# Tuning a minibinder against an SprT-like family protein

The starting design is a helical minibinder of 68 residues that lays its third helix across the helices and strands of its target, an SprT-like family protein. All structures and binding outcomes here are computer predictions, not experimental measurements.

Target: MNNSGKQRDQGWLEDQLYSLWEEHFVDVPRPNPVLITFGRRSKRQLGCIKWADKKTQKIGRLTRHLVPGSYDDKRISIIIVTGYFKDTAIPDEVVLGTIAHEMCHYAHGFNSPLQQLYDHPHKGGVIRKEMQKRELGTLYKTANRWLKENWQNYLKSVR

Starting binder: NVMTEEERKEAFDILRPYMSEERLEEVREELKSQESPEDASEILFLVVLMVSFAKYESGEFKNSSKNQ

Modelled complex:
Amino acid sequence: MNNSGKQRDQGWLEDQLYSLWEEHFVDVPRPNPVLITFGRRSKRQLGCIKWADKKTQKIGRLTRHLVPGSYDDKRISIIIVTGYFKDTAIPDEVVLGTIAHEMCHYAHGFNSPLQQLYDHPHKGGVIRKEMQKRELGTLYKTANRWLKENWQNYLKSVR
Amino acid sequence: NVMTEEERKEAFDILRPYMSEERLEEVREELKSQESPEDASEILFLVVLMVSFAKYESGEFKNSSKNQ
């Protein structure tokens, strides 16, 4: 029996990013392209944001005709969520909460051309406070509760 | 991770409406120049992600057109 009936695809993931941006992060400047993808099936790191620096020149050359001229930073930020999140047995809220977490890092200047606002990306509850401020507090709590209660059992079930 | 032949074909199908034949050949040449098939696959995948980014920035998925 398939545990979801279908897997999430790249288009679904992109739609979530853009919806979160339009609904909750519209005030955050985006001086560079921000991409999103599923990564490896990582058990511990569920999301990250990173630079695509080592490939930026090659990508930029091949795609420069597509990037609006208003973008003034040539670096590319990539949000990566664990490949496990393709499985719809994991609630949408967990995936959305993870994406929003990485968008908070972007807004705080981590792996982003924006000014870095904190010395440490997670210290002092800065992500929780940011998500609460952006009306994502319930999403934060729902995602974290599910992960605390279910993540290890889920991992055992898909070995 | 290395893309299968089917995945590469699908990727180029995604690129084709947004790139000239000359640009598509430049993409193919870049992929051939990579030291490993994993690096080639990552380049192609990132190029596909940039097309998706451009589509959302233009409003293409919202039935927008360049006629606005």

Along that helix, binder Leu46, Val47, Leu49, Met50 and Phe53 cover a largely nonpolar surface including target Pro33, Leu35, Ile59, Leu62 and Thr63. Farther along, binder Tyr56 rests on target Tyr18. The binder's second helix adds polar contacts with the stretch from target Lys58 to His65.

Every mutation is in the binder, and each design is compared with its parent, the best design so far.

## Design 1

Arg23→Asp + Glu30→Tyr is predicted to bind more weakly and is dropped. In helix 2, the short aspartate loses arginine's hydrogen bonds to target His65 and the Leu62 backbone. Tyrosine still lies against target Lys58 and Leu62, but cannot replace glutamate's salt bridges to Lys58 and Arg61. Either loss could be responsible.

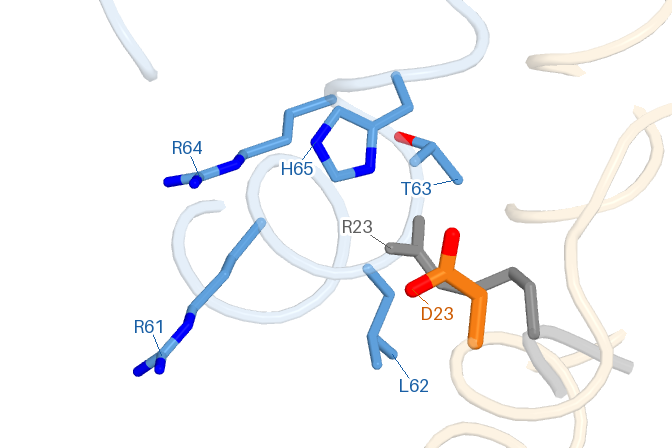
Arg23→Asp near target Leu62, Arg64 and His65, with the old side chain gray, the new one orange and target residues blue. These views use one predicted model apiece and draw its polar contacts as dashes; the text goes by what most predictions agree on, which may be fewer bonds.

## Design 2

Tyr18→Trp + Tyr56→Leu leaves the modelled interaction about the same, so the parent stays. In the binder's loop, tryptophan keeps the backbone hydrogen bond to target His65 and adds contact with Leu66. The new leucine touches target Glu14 as well as Tyr18. Together these additions bring no net benefit.

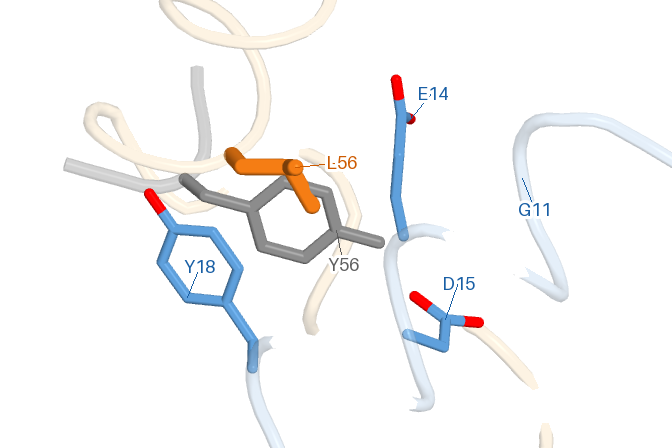
Tyr56→Leu beside target Glu14 and Tyr18.

## Design 3

Tyr56→Phe is favored by the calculation and becomes the parent. Without its hydroxyl, the ring reaches target Glu22 and Arg30 in addition to Tyr18, while binder Glu57 gains a salt bridge to target Arg30. The gain probably reflects closer seating of this end of helix 3.

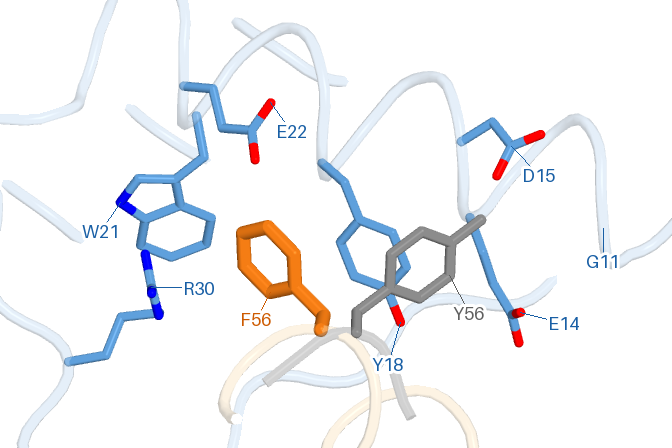
Tyr56→Phe among target Tyr18, Trp21, Glu22 and Arg30.

## Design 4

Phe56→Asp is strongly disfavored and is discarded. The binder can no longer be placed reliably, so its new contacts are unknown. Plausibly, a small carboxylate both forfeits the ring's packing and repels target Glu22.

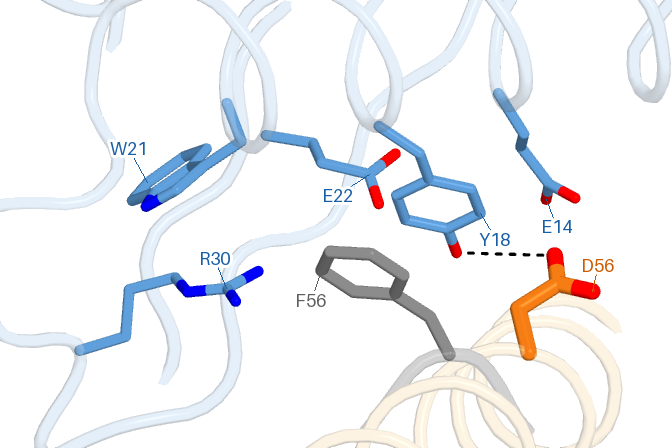
Phe56→Asp with target Tyr18, Glu22 and Arg30.

## Design 5

With Asp39→Glu + Phe56→Val, the modelled interaction gets much weaker, and the parent stands. Early in helix 3, binder residue 39 loses its salt bridge to target Lys55 despite keeping its charge. Valine reaches target Tyr18 but falls short of Glu22 and Arg30. The two costs cannot be separated here.

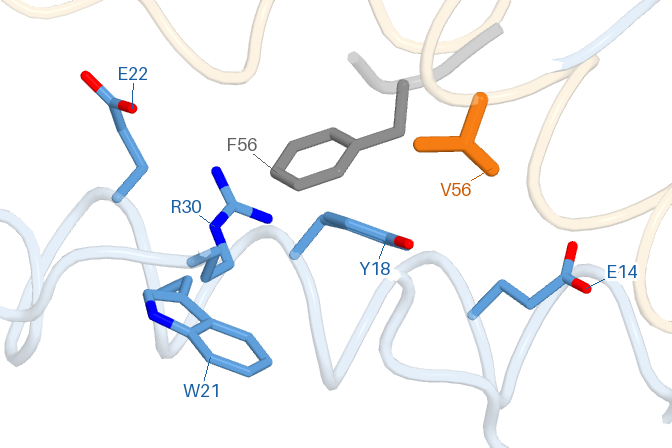
Phe56→Val with target Tyr18, Glu22 and Arg30.

## Design 6

Phe61→Trp is predicted to bind more tightly and is carried forward. The phenylalanine in helix 4 has no consistent partner, whereas tryptophan lies against target Asp15, Tyr18 and Glu22. The larger indole appears to span a gap, extending the interface along the target's helix.

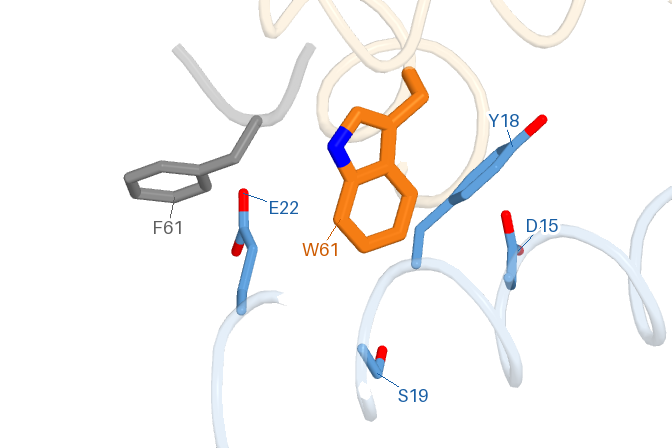
Phe61→Trp near target Asp15, Tyr18 and Glu22, with the old binder laid onto the new pose.

## Design 7

Met19→Phe + Phe53→Val is superior by the score, and both mutations enter the parent. In the binder's loop, methionine only grazes the target, while phenylalanine settles against target His65 and Leu66. Valine, conversely, gives up most of the old ring's packing around target Pro33, Leu35 and Tyr71. Binder Glu26 also gains a salt bridge to target Arg64. The new contacts may outweigh those lost, but neither mutation is tested alone.

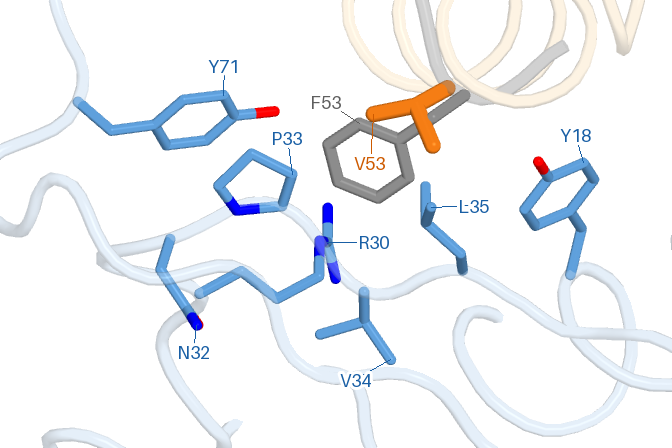
Phe53→Val beside target Pro33, Val34, Leu35 and Tyr71.

## Design 8

Phe19→Gly makes the modelled interaction far weaker, so phenylalanine stays. Packing against target His65 and Leu66 all but vanishes, and binder Tyr18 loses its backbone hydrogen bond to target His65. This suggests that the ring anchors the loop, which glycine's flexibility may loosen further.

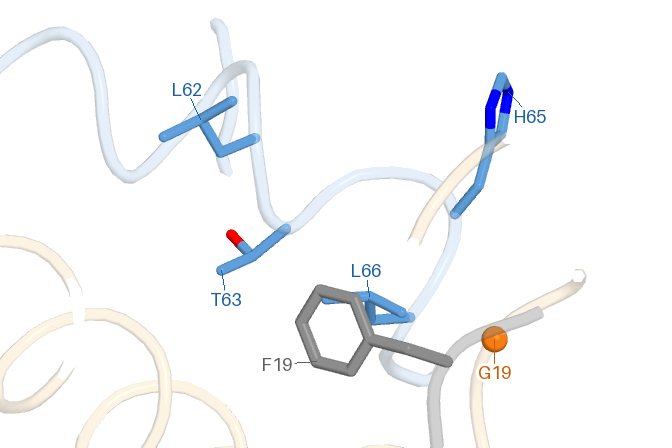
Phe19→Gly beside target His65 and Leu66.

## Design 9

Phe56→Tyr comes out level with the parent in the calculation and is not kept. Tyrosine loses contact with target Trp21 and Arg30, but still covers Tyr18 and Glu22 and hydrogen bonds to the latter. The contrast with design 3 suggests that the hydroxyl's effect depends on the surrounding binder, which has since changed.

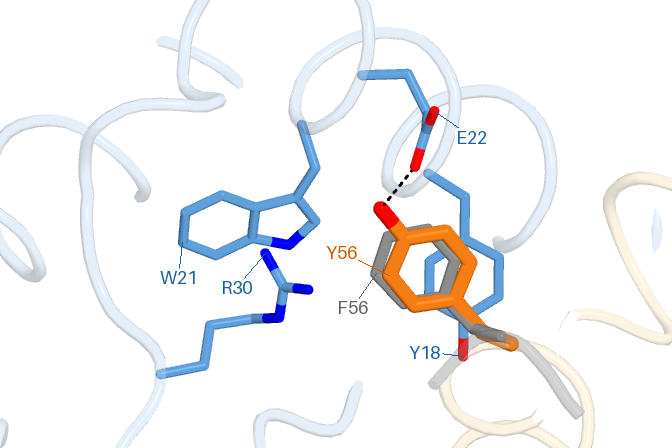
Phe56→Tyr among target Tyr18, Trp21, Glu22 and Arg30.

## Design 10

Asp39→Met + Glu42→Lys is predicted to bind much more weakly and is rejected. Neither new side chain holds a contact, and the salt bridge from binder Glu42 to target Lys55 disappears. Removing two acids and adding a positive charge near that lysine probably spoils the local electrostatics.

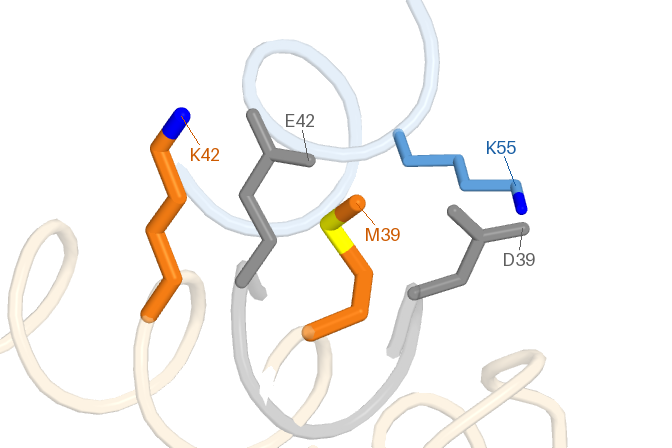
Asp39→Met + Glu42→Lys near target Lys55.

## Design 11

Glu57→Leu hardly changes predicted binding, and the parent remains. Glutamate makes a salt bridge to target Arg30 and a hydrogen bond to Tyr71, whereas leucine leans on target Val67 and Tyr71. Nonpolar packing seems to compensate for the polar contacts.

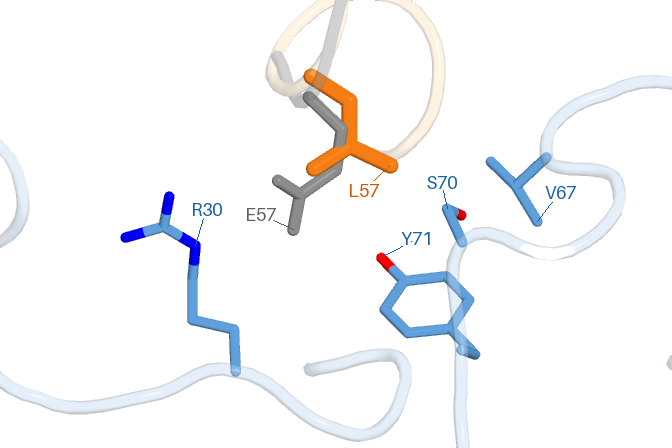
Glu57→Leu with target Arg30, Val67 and Tyr71.

## Design 12

Glu30→Gln + Met50→Tyr is far inferior by the score and is set aside. Neutral glutamine loses the salt bridge to target Arg61 and the contact with Lys58. Tyrosine keeps methionine's partners and adds target Val67 and Tyr71, so extra contacts do not guarantee improvement. The lost charge, the added bulk in mid-interface, or both may be at fault.

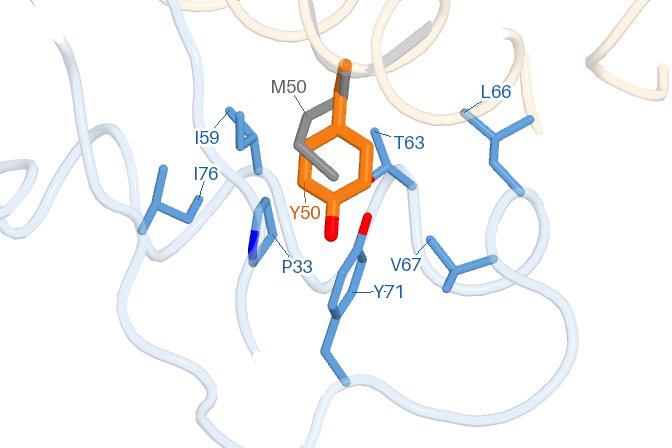
Met50→Tyr among target Pro33, Ile59, Thr63, Val67 and Tyr71.

## Design 13

Glu57→Asp is neither favored nor disfavored, so glutamate stays. The shorter acid preserves both the salt bridge to target Arg30 and the hydrogen bond to target Tyr71, suggesting some latitude in side-chain length.

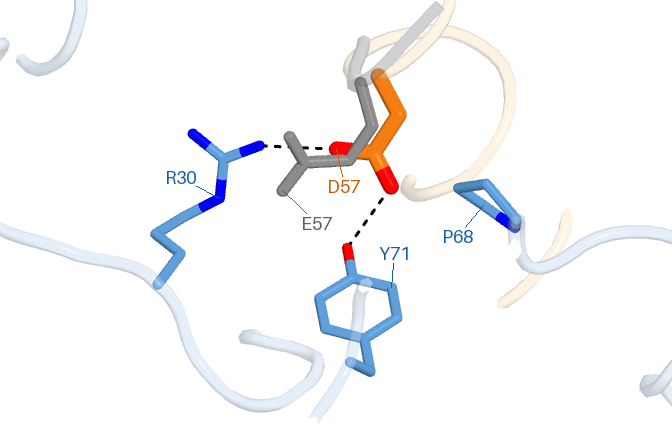
Glu57→Asp beside target Arg30 and Tyr71.

## Design 14

After Glu42→Asn + Phe45→Tyr, the modelled interaction is about as strong as before, and neither is adopted. Asparagine gives up the salt bridge to target Lys55, while tyrosine, also in helix 3, keeps the packing against target Thr37 and adds hydrogen bonds to it and Gln10. These effects may cancel, or that salt bridge alone may matter little.

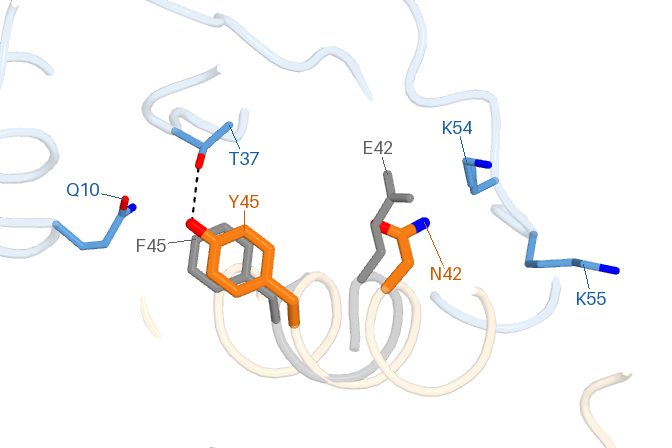
Glu42→Asn + Phe45→Tyr with target Gln10, Thr37 and Lys55.

## Design 15

Phe56→Ile is predicted to bind far more weakly and is dropped. Where the ring touches target Tyr18, Trp21, Glu22 and Arg30, isoleucine retains only Tyr18. The backbone hydrogen bond between binder Ser52 and target Tyr18 goes too. Hydrophobicity alone appears insufficient.

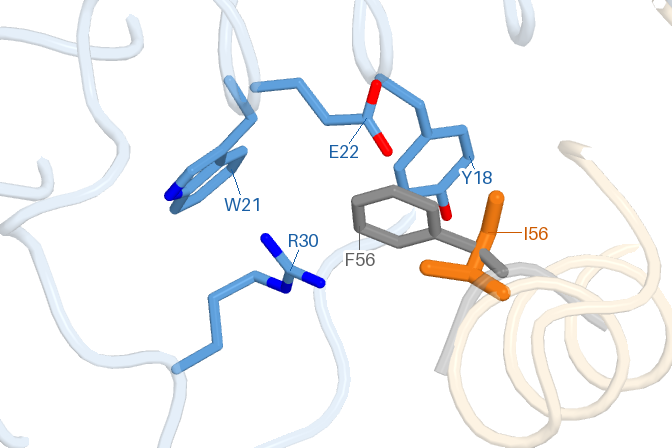
Phe56→Ile with target Tyr18, Trp21, Glu22 and Arg30.

## Design 16

Phe56→Leu is heavily disfavored by the calculation, leaving the parent in place. Leucine likewise reaches only target Tyr18, which points to the missing ring more than to branching. Its tolerance in design 2 may reflect the accompanying mutation, or a parent whose tyrosine had no wider contacts to lose.

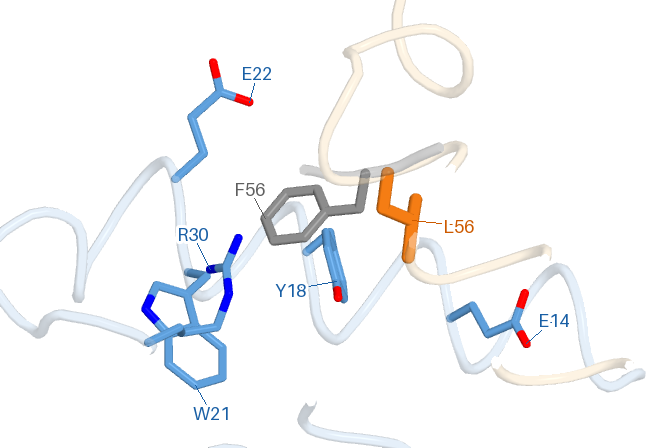
Phe56→Leu with target Glu14, Tyr18, Trp21 and Glu22.

## Design 17

Leu49→Glu is about even with the parent by the score and is not retained. Glutamate preserves the packing against target Gln10 and Leu35 and adds a hydrogen bond to Gln10. Repulsion from nearby target Glu14 may offset that bond.

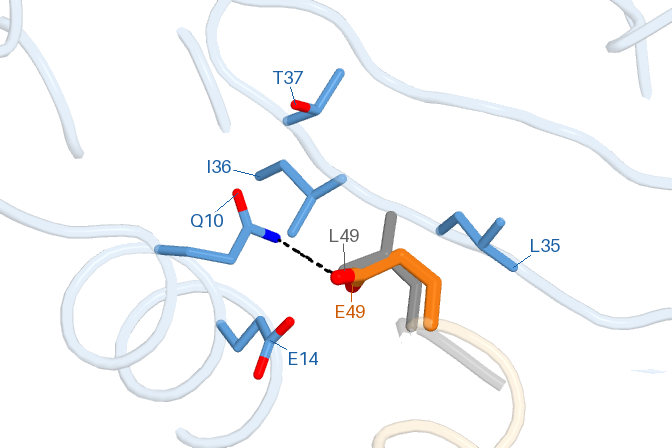
Leu49→Glu near target Gln10, Glu14 and Leu35.

## Design 18

Glu30→Pro greatly weakens the modelled interaction and is rejected. No trustworthy arrangement of the complex emerges, so contacts cannot explain the result directly. Proline lacks the charge that pairs with target Arg61 and, having no backbone amide hydrogen, probably disrupts helix 2.

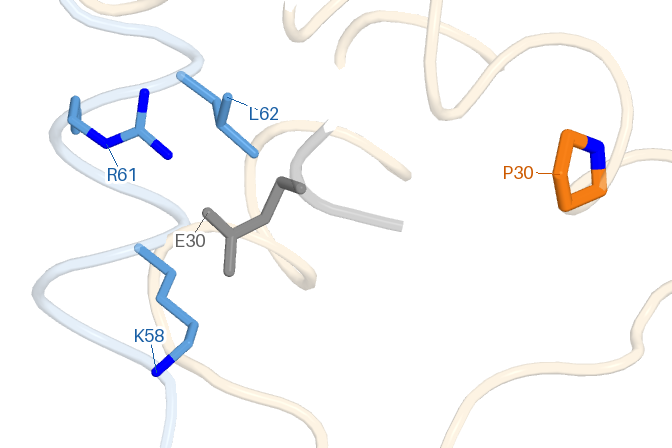
Glu30→Pro laid onto the parent's pose, near target Lys58, Arg61 and Leu62.

## Design 19

Phe56→Lys + Trp61→Phe is sharply disfavored, and the parent is kept. Lysine touches target Glu14 and Tyr18 and forms a salt bridge with Asp15, but abandons Trp21, Glu22 and Arg30. Binder residue 61 disengages, and binder Lys62 loses its salt bridge to target Glu22. The new charge pair apparently cannot replace the aromatic packing.

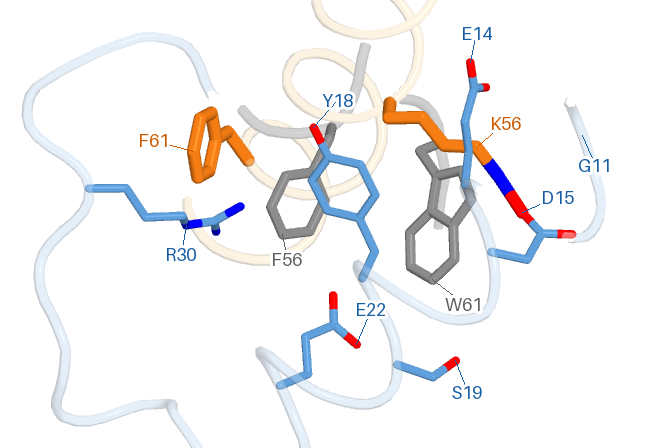
Phe56→Lys + Trp61→Phe with target Glu14, Asp15, Tyr18 and Glu22.

## What the target wants from a binder

The best overall is design 7, which carries Met19→Phe + Phe53→Val + Tyr56→Phe + Phe61→Trp and is predicted to bind far more tightly than the start.

Final binder: NVMTEEERKEAFDILRPYFSEERLEEVREELKSQESPEDASEILFLVVLMVSVAKFESGEWKNSSKNQ

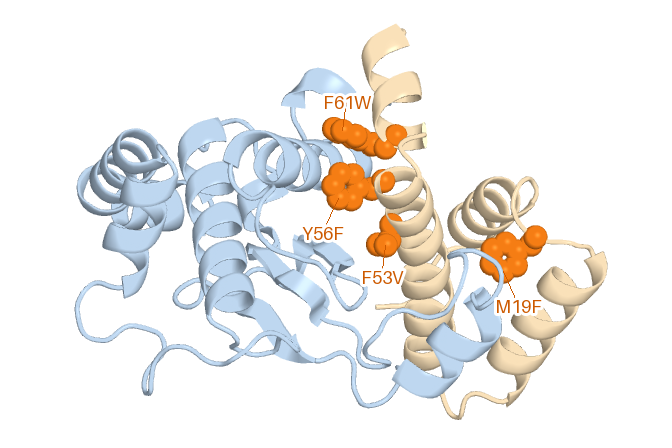
The final complex, with the target pale blue, the binder pale orange and the mutated side chains as orange spheres.

The predictions favor aromatic anchors on either side of helix 3's nonpolar middle. The patch around target Tyr18 and Glu22 prefers phenylalanine at binder position 56, with tyrosine comparable in the final setting, and tryptophan at 61. Target His65 and Leu66 are well served by phenylalanine at binder position 19.

The favored design also presents binder acids at 26, 30, 39 and 42 toward target Lys55, Arg61 and Arg64, although their individual worth is unresolved. Binder positions 49 and 57 accept either leucine or an acid.

The calculations argue against aliphatic or charged residues at binder position 56, glycine at 19 and proline at 30. They also disfavor replacing both acids near target Lys55 with methionine and lysine, and combining glutamine at binder position 30 with tyrosine at 50.